# Designing a nanobody against an archaeal PRC-barrel protein

A tryptophan on a β-strand is the landmark of this site, on a PRC-barrel domain-containing protein from Archaea. Around it lie valines, an alanine and small polar residues, with charged side chains on a nearby helix and loops. The binder is a 112-residue nanobody, numbered sequentially rather than by an antibody scheme. Nothing here is measured: structures and binding effects alike are computational predictions.

Target sequence: MSAVNPTVFHMLERLVGKRVLAVINRDFGYEGLLAVVSHEPPGVWLTESEAVILRSTVVSPIPQIVNREPKGDIFLHLDAIQRLESVSEGKPSARR

Starting nanobody: EVQLVESGGGLVQAGGSLRLSCVASGIIVEEEPLAWYRQPPGNERDWVATIFQEYTSYADSVKGRFTVSRDNAKNTLYLQMNSLEPEDTATYYCWDMRKRIWGQGTLVTVSS

Computed backbone of the complex, before any changes:
Amino acid sequence: MSAVNPTVFHMLERLVGKRVLAVINRDFGYEGLLAVVSHEPPGVWLTESEAVILRSTVVSPIPQIVNREPKGDIFLHLDAIQRLESVSEGKPSARR
Amino acid sequence: EVQLVESGGGLVQAGGSLRLSCVASGIIVEEEPLAWYRQPPGNERDWVATIFQEYTSYADSVKGRFTVSRDNAKNTLYLQMNSLEPEDTATYYCWDMRKRIWGQGTLVTVSS
């Protein structure tokens, strides 16, 4: 996420109160509750967070989490985040 | 038991100011991610502002007009609302994001 684009802040602010995945790099991210979107310094506070190990597929940008470690409250500077997305989608269905 | 009690709502003319209070028990306001939400008549609750640690965040519609703050000694969250507009008319709620506890709300009516 880029601090330069005001549309990014608008999108982040709509996610306040929701669980998000903040992707740091190909292999690593944090999942947590988005509590604060800070403009100065540009970043986000996550609560109830977990450090996560990620696997991506060539055909799907949806990350696959293969390991989790609880980290509690963490501030992530936007410069450290490649992308940030809502976690509520893609919940496995027991049917079909 | 966690309890949040809002107060300070009322009727105010456009351009006016109000300060809302949210007195908390069962949590330590300094330690919690706390937010203000508002529900305009006939609409869903919209996020207004959050405070956590030393950081604050505001919805675009209220930036520059509203200020969230807290008084740790009184265990109270505040929302200072300036330059009020009729579109700010709503019931305002205090929310503990970690505990997922709402207050009962306080009504703010802004007349034109």

At the start, the binder's Phe52, Gln53 and Tyr55, all in CDR2, rest against that tryptophan, the target's Trp45. In CDR3, Arg98 and Arg100 form salt bridges with target Asp73 and Glu48, respectively. Each variant mutates the current lead, meaning the best design so far, and is compared with it.

## 1. Positions 55 and 97

With phenylalanine in place of Tyr55 and leucine in place of Met97, the binder is predicted to bind less tightly. Tyr55 lies against the target's Ser38, Pro41 and Trp45, and Met97, in CDR3, against its Val16 and Ala35. The variant has no reliable docking position, so either the lost hydroxyl or the branched leucine could be responsible. The starting design remains the lead.

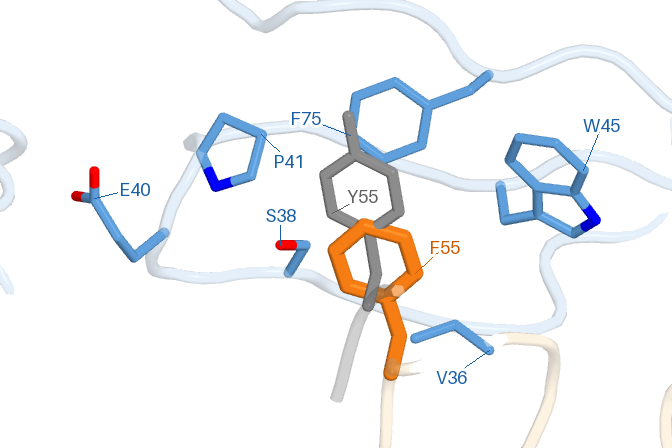
Phenylalanine in place of Tyr55 near target Ser38, Pro41 and Trp45, with the old side chain gray, the new one orange and target residues blue. In every panel, a dashed line is a polar contact in that particular model; the discussion ignores those that don't recur across predictions.

## 2. Positions 55 and 100

In the model, histidine in place of Tyr55 and lysine in place of Arg100 make the binder stickier. His55 keeps the contacts with target Ser38 and Trp45, and trades Pro41 for Val36. Lys100 preserves the salt bridge to target Glu48, although the binder's Arg98 stops leaning on that glutamate. A compact polar ring may suit the serine's surroundings, but the mutations share the credit. Both carry forward.

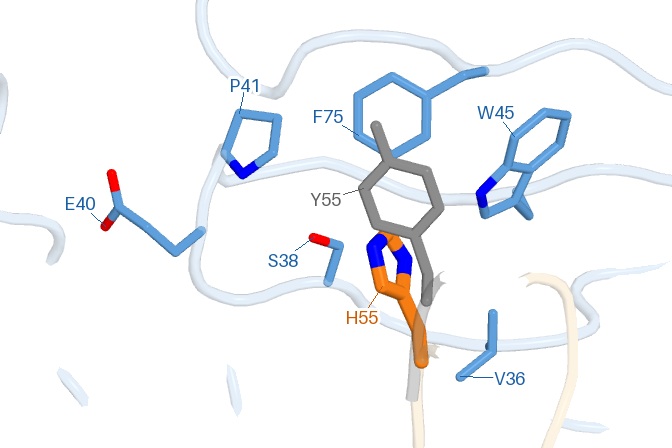
Histidine in place of Tyr55, beside target Val36, Ser38 and Trp45.

## 3. Position 58

With serine in place of Tyr58, computed affinity improves over the current lead. Either side chain at this CDR2 position only grazes the target's Glu13, so the contacts don't explain the gain. Ser58 is kept.

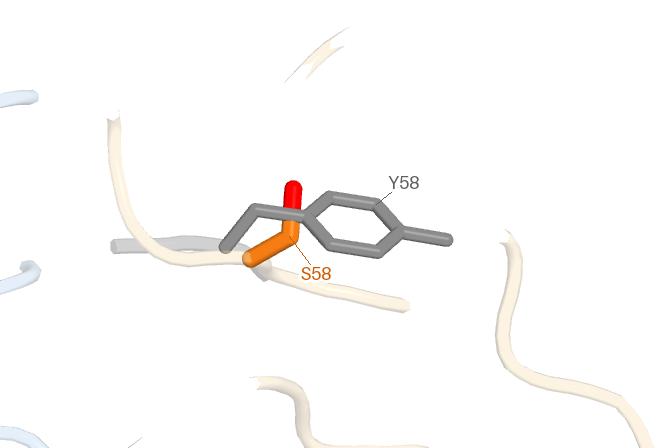
Serine in place of Tyr58, with no target residue close enough to draw.

## 4. Position 56

Valine in place of Thr56 leaves predicted affinity lower. This CDR2 mutation swaps a hydroxyl for a methyl group, and both residues merely brush the target's Val36 and Val37. The valine gains no real packing, and the contacts give no clear reason for the loss. The lead is unchanged.

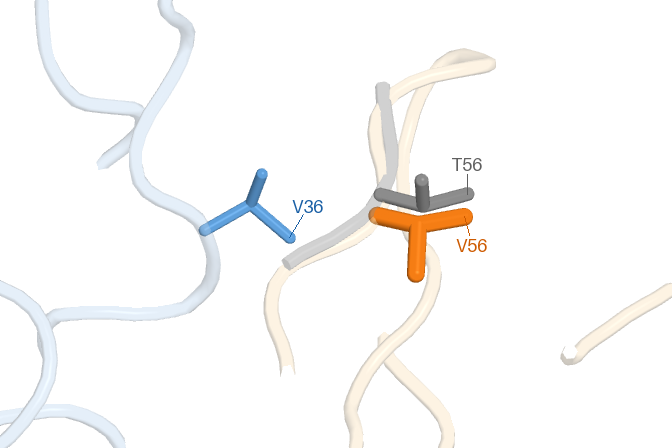
Valine in place of Thr56, near target Val36.

## 5. Positions 56 and 58

The binder bearing valine in place of Thr56 and tyrosine in place of Ser58 is predicted to stick far worse than the current lead. Slight contacts with target Val36, Val37 and Glu13 give way to an uncertain placement. The drop exceeds that for valine alone, which agrees with variant 3 in favoring serine at 58. Neither mutation is kept.

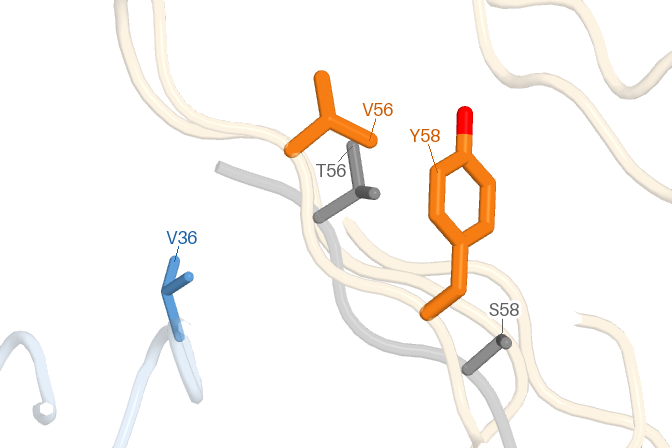
Valine in place of Thr56 and tyrosine in place of Ser58, with target Val36.

## 6. Positions 98 and 100

Were the binder to take lysine in place of Arg98 and arginine in place of Lys100, the predicted result would be a large loss of binding. The lead pairs these positions with target Asp73 and Glu48, whereas the variant finds no dependable pose despite retaining both charges. Arg100 is compatible with docking in the starting design, so suspicion falls on Lys98, which lacks arginine's broad hydrogen-bonding head. The lead stands.

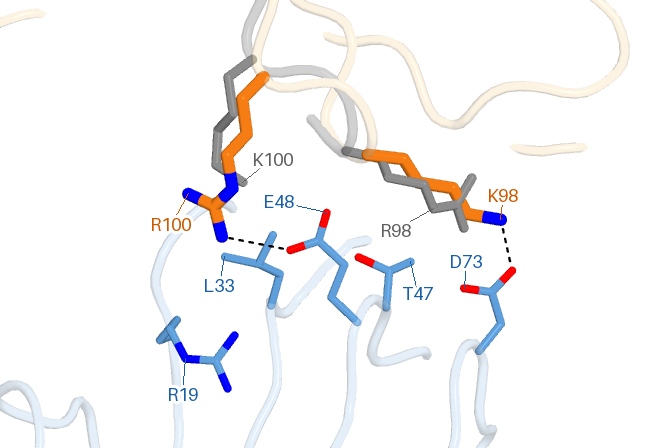
Lysine in place of Arg98 and arginine in place of Lys100, near target Glu48 and Asp73.

## 7. Positions 54 and 56

With glycine in place of Glu54 and valine in place of Thr56, the binder is predicted to bind more tightly. Position 54 makes no lasting target contact either way, and 56 still just skims target Val36 and Val37. Since valine alone is unfavorable in variant 4, glycine seems to make the difference, perhaps by easing the CDR2 turn or removing a negative charge near an acidic target surface. Both mutations join the lead.

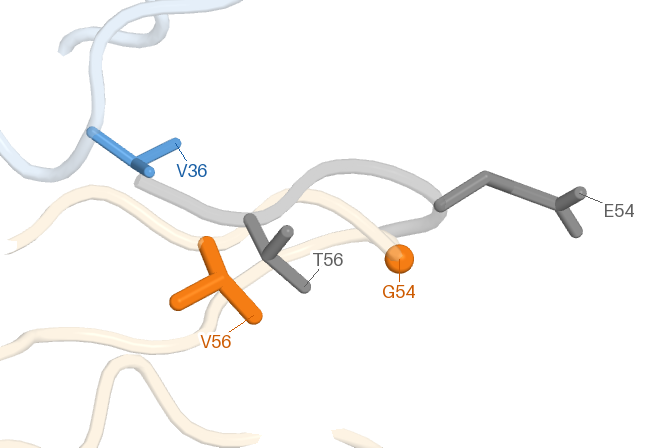
Glycine in place of Glu54 and valine in place of Thr56, with target Val36.

## 8. Position 55

Tyrosine in place of His55 renders the modelled binder less sticky. In the current lead, histidine sits against target Val36 and Ser38 and hydrogen-bonds to the serine. Tyrosine adds packing against target Pro41 and Trp45 but loses that bond. A small polar ring apparently suits this spot better than broader coverage does, and His55 stays.

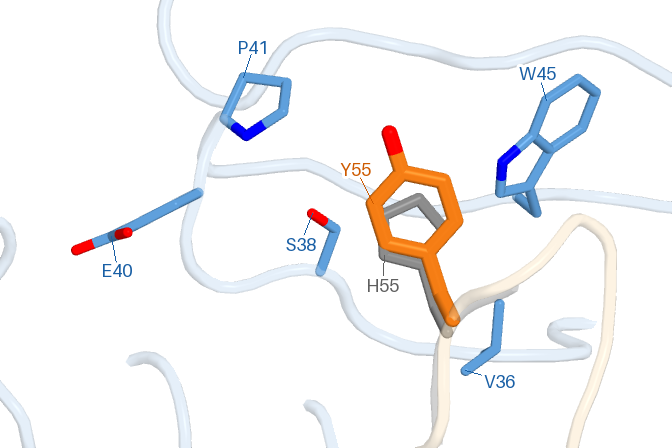
Tyrosine in place of His55, among target Val36, Ser38, Pro41 and Trp45.

## 9. Positions 31 and 50

In silico, aspartate in place of Glu31 and asparagine in place of Thr50 improve affinity over the current lead. Position 31, in CDR1, has no persistent target contact in either form. In CDR2, Thr50 by now only grazes target Val16, Ala35 and Val36, whereas Asn50 packs against Val16 and hydrogen-bonds to the Ala35 backbone. The binder's framework Asp60 also gains a salt bridge to target Arg14.

An amide is well suited to pairing with a strand's backbone, making Asn50 the likelier contributor, though it is not tested alone. Both mutations carry forward.

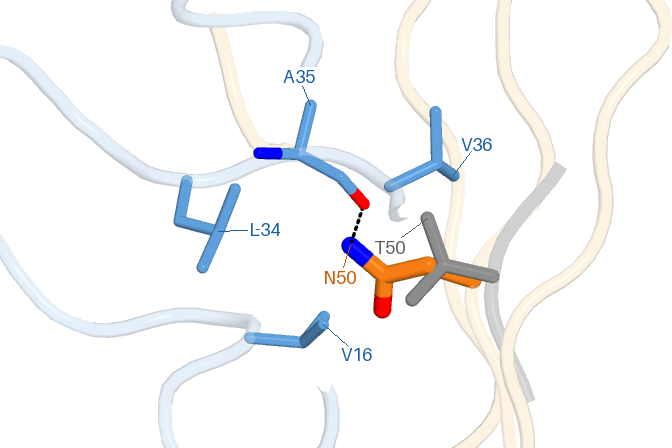
Asparagine in place of Thr50, beside target Val16, Ala35 and Val36.

## 10. Positions 57 and 98

Histidine in place of Ser57 and glutamine in place of Arg98 leave predicted affinity much lower. Ser57, in CDR2, nestles against target Glu13 and hydrogen-bonds to the Val37 backbone, while Arg98 pairs with target Asp73. The variant has no trustworthy pose. Crowding at 57 and lost charge at 98 are both plausible causes, and neither mutation is kept.

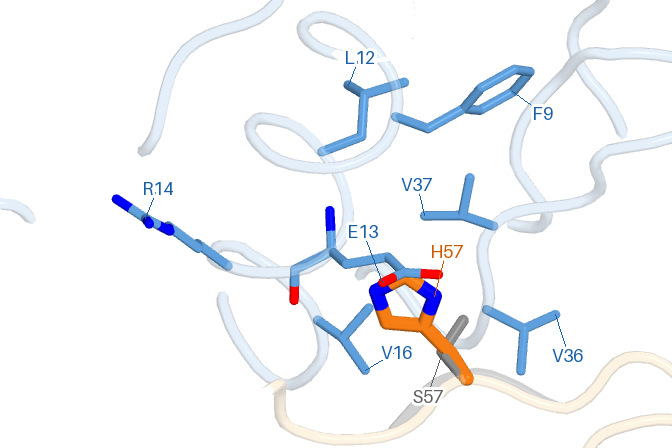
Histidine in place of Ser57 near target Glu13 and Val37, with the variant laid onto the earlier design's pose.

## 11. Positions 52 and 57

The binder bearing histidine in place of Phe52 and aspartate in place of Ser57 is expected to stick far worse. Phe52 covers the target's Ala35, Val36, Trp45, Thr47 and Asp73, and the variant cannot be placed with confidence. Histidine may be too polar for that largely nonpolar patch, while Asp57 would bring a like charge toward target Glu13. The lead stays.

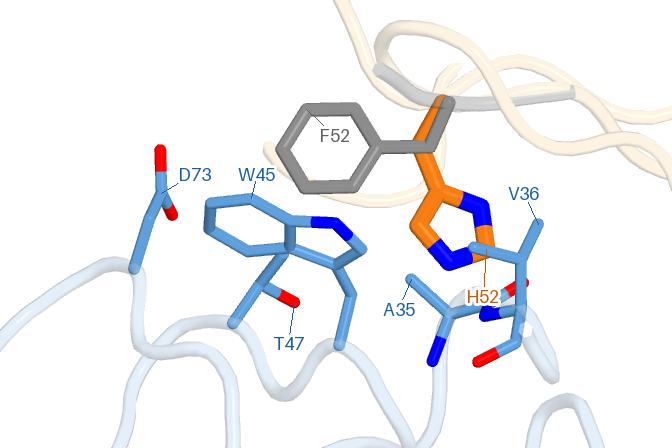
Histidine in place of Phe52 near target Val36, Trp45 and Thr47, with the variant laid onto the earlier design's pose.

## 12. Positions 50 and 57

Introducing threonine in place of Asn50 and isoleucine in place of Ser57 brings a large predicted loss of binding. The original residues hydrogen-bond to the target backbone at Ala35 and Val37, respectively. Isoleucine's side chain cannot do so, and threonine has less reach than asparagine, which may explain why no convincing pose emerges. Both mutations are dropped.

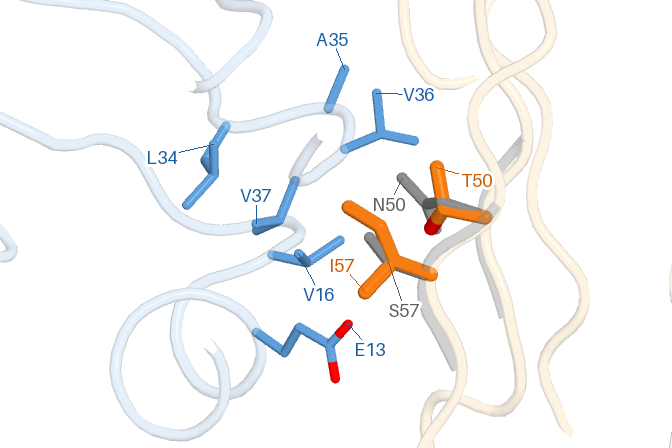
Threonine in place of Asn50 and isoleucine in place of Ser57 near target Ala35 and Val37, with the variant laid onto the earlier design's pose.

## 13. Positions 57 and 100

With phenylalanine in place of Ser57 and histidine in place of Lys100, the binder is predicted to bind far less tightly. It also docks differently. Position 57 leaves target Glu13 and Val37 for Pro41, Trp45 and Phe75, while position 100 exchanges its salt bridge to target Glu48 for a hydrogen bond to Glu13. These new contacts belong to another arrangement and apparently fail to replace the old ones. The lead is unchanged.

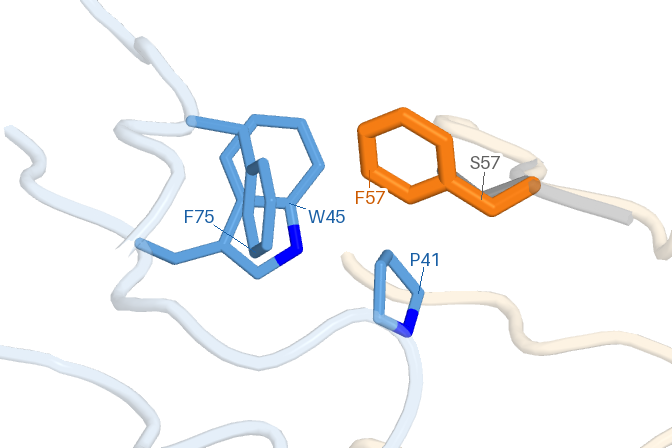
Phenylalanine in place of Ser57 near target Pro41, Trp45 and Phe75, with the old binder laid onto the new pose.

## 14. Position 98

Isoleucine in place of Arg98 makes the modelled binder much less sticky. A short hydrocarbon side chain cannot form the salt bridge to target Asp73, and no well-defined pose remains. As a lone mutation, this is the clearest evidence that Arg98 matters, probably by anchoring CDR3. Arginine stays.

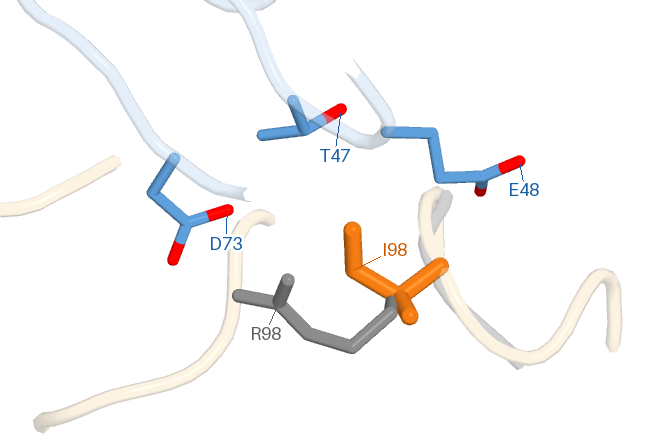
Isoleucine in place of Arg98 near target Thr47, Glu48 and Asp73, with the variant laid onto the earlier design's pose.

## 15. Positions 33 and 51

With leucine in place of Pro33 and valine in place of Ile51, computed affinity falls far below the current lead's. Leu33, in CDR1, keeps proline's contact with target Thr47 and adds Ala35, while position 51 in CDR2 still hardly meets target Val36. The binder's Ser57 gains contacts with target Val16 and Val36, but its Met97 loses Gly17 and Ala35, and its Lys100 loses the bridge to Glu48. The extra packing seems to come at CDR3's expense, and neither mutation is kept.

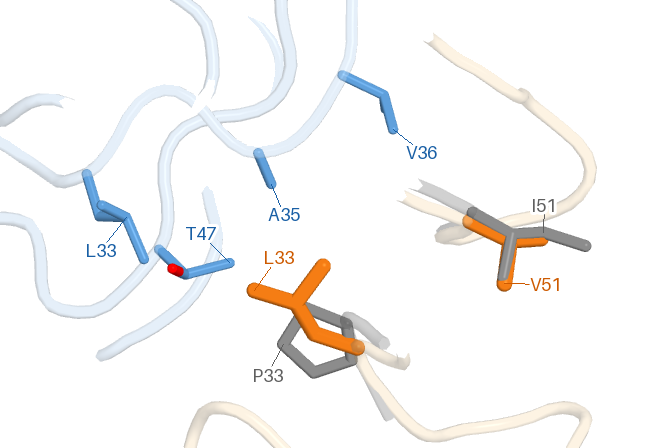
Leucine in place of Pro33 and valine in place of Ile51, near target Ala35, Val36 and Thr47.

## 16. Positions 52 and 57

Tyrosine in place of Phe52 and tyrosine in place of Ser57 leave predicted affinity far lower, with no reliable pose. One adds a hydroxyl to the ring covering target Val36, Trp45 and Thr47, and the other puts a large ring where serine meets the Val37 backbone. Every replacement of Ser57 so far fares badly, but always alongside another mutation, so the blame remains shared. The lead stands.

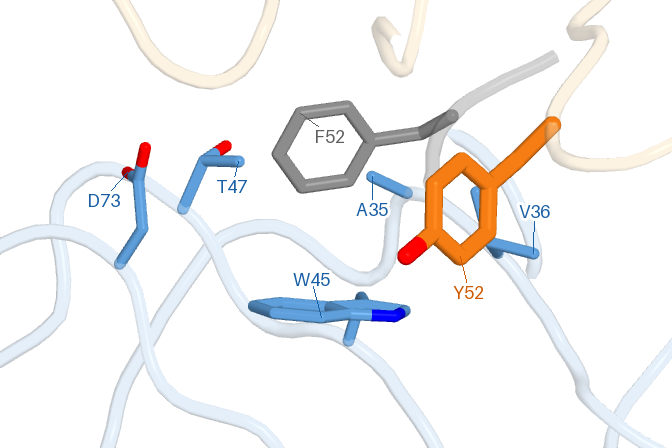
Tyrosine in place of Phe52, near target Val36, Trp45, Thr47 and Asp73.

## 17. Positions 50 and 98

The binder bearing tyrosine in place of Asn50 and threonine in place of Arg98 is predicted to stick far worse. It gives up both the amide facing the target's Ala35 backbone and the charge facing Asp73, and its placement is uncertain. Given variant 14, losing arginine could suffice, so this says little about Tyr50. Neither mutation carries forward.

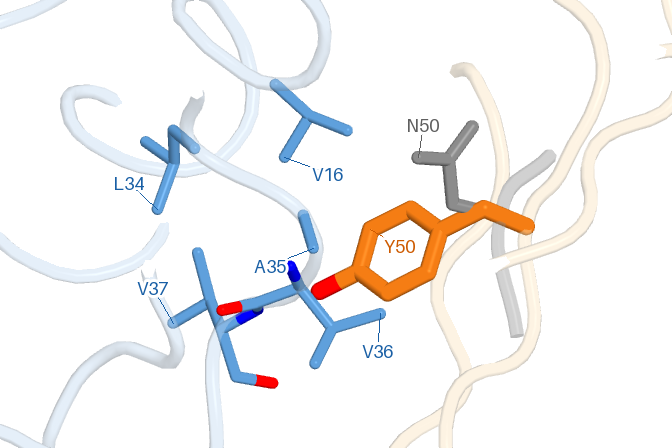
Tyrosine in place of Asn50 near target Val16 and Ala35, with the variant laid onto the earlier design's pose.

## 18. Positions 50 and 55

Were the binder to take threonine in place of Asn50 and tyrosine in place of His55, binding would be expected to drop sharply. Thr50 loses the hydrogen bond to target Ala35 and only skims the surface, and the bridge from binder Asp60 to target Arg14 disappears. Tyr55 again adds contacts with target Pro41 and Trp45, apparently without compensating. The lead is retained.

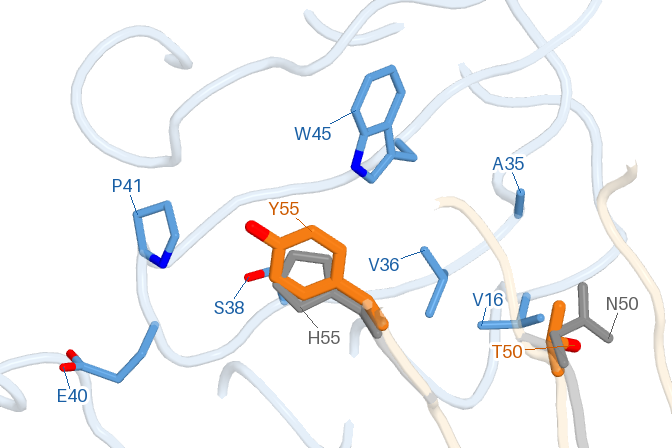
Threonine in place of Asn50 and tyrosine in place of His55, near target Ala35, Ser38 and Trp45.

## 19. Positions 50 and 54

With threonine in place of Asn50 and glutamate in place of Gly54, the binder is predicted to bind much less tightly. Thr50 rests on target Val36, giving up Val16 and the Ala35 hydrogen bond, and binder Met97 loses target Gly17. Position 54 still has no stable target contact. The result fits variants 7 and 9, though it cannot apportion the loss. Both mutations are dropped.

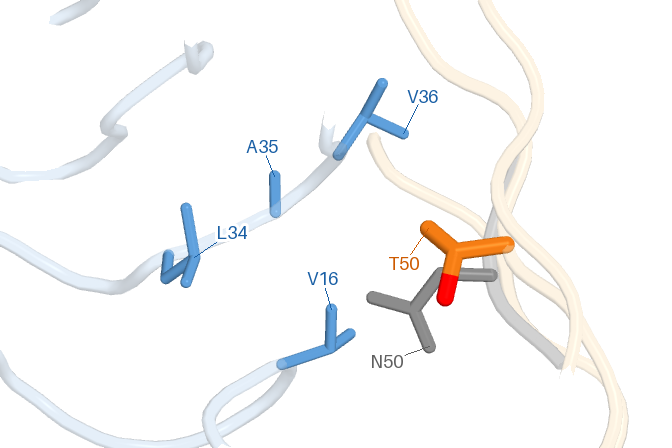
Threonine in place of Asn50, near target Val16, Ala35 and Val36.

## The overall best design

Variant 9 is the best, carrying Asp31, Asn50, Gly54, His55, Val56, Ser58 and Lys100. It is predicted to bind far better than the starting design, with moderate confidence in the modelled interface.

Final sequence: EVQLVESGGGLVQAGGSLRLSCVASGIIVEDEPLAWYRQPPGNERDWVANIFQGHVSSADSVKGRFTVSRDNAKNTLYLQMNSLEPEDTATYYCWDMRKKIWGQGTLVTVSS

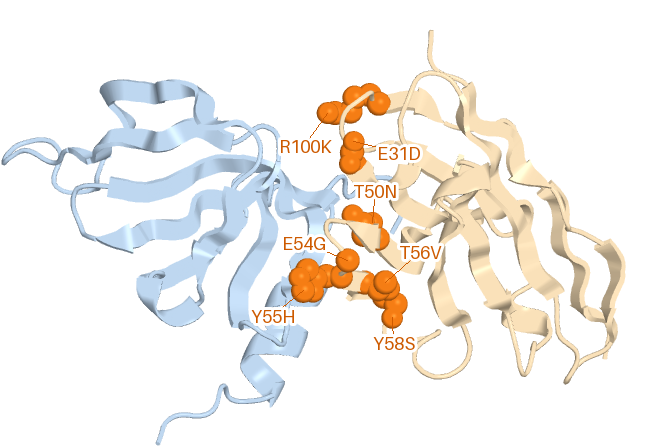
The final complex, with the target pale blue, the binder pale orange and side chains that differ from the start as orange spheres.

## What this target wants from a binder

The predictions favor a nonpolar center flanked by small polar side chains. The binder's Phe52 covers the patch around target Trp45, with Pro33 on target Thr47 and Met97 on Gly17, Leu33 and Ala35. Binder Asn50 and Ser57 hydrogen-bond to the target backbone at Ala35 and Val37. Most evidence for these positions comes from paired mutations. Single mutations support histidine over tyrosine at 55 and serine over tyrosine at 58, while glycine is preferred to glutamate at 54 despite making no steady contact.

Around that center, the models favor complementary charges: above all arginine at 98 for target Asp73, along with a positive side chain at 100 for Glu48. The framework's Lys63 and Asp60 pair with target Glu13 and Arg14.

The predictions argue against replacing Arg98, even with lysine, putting bulk or negative charge at 57, or adding packing at the cost of a hydrogen bond or salt bridge. Several variants here gain contacts and still lose predicted affinity.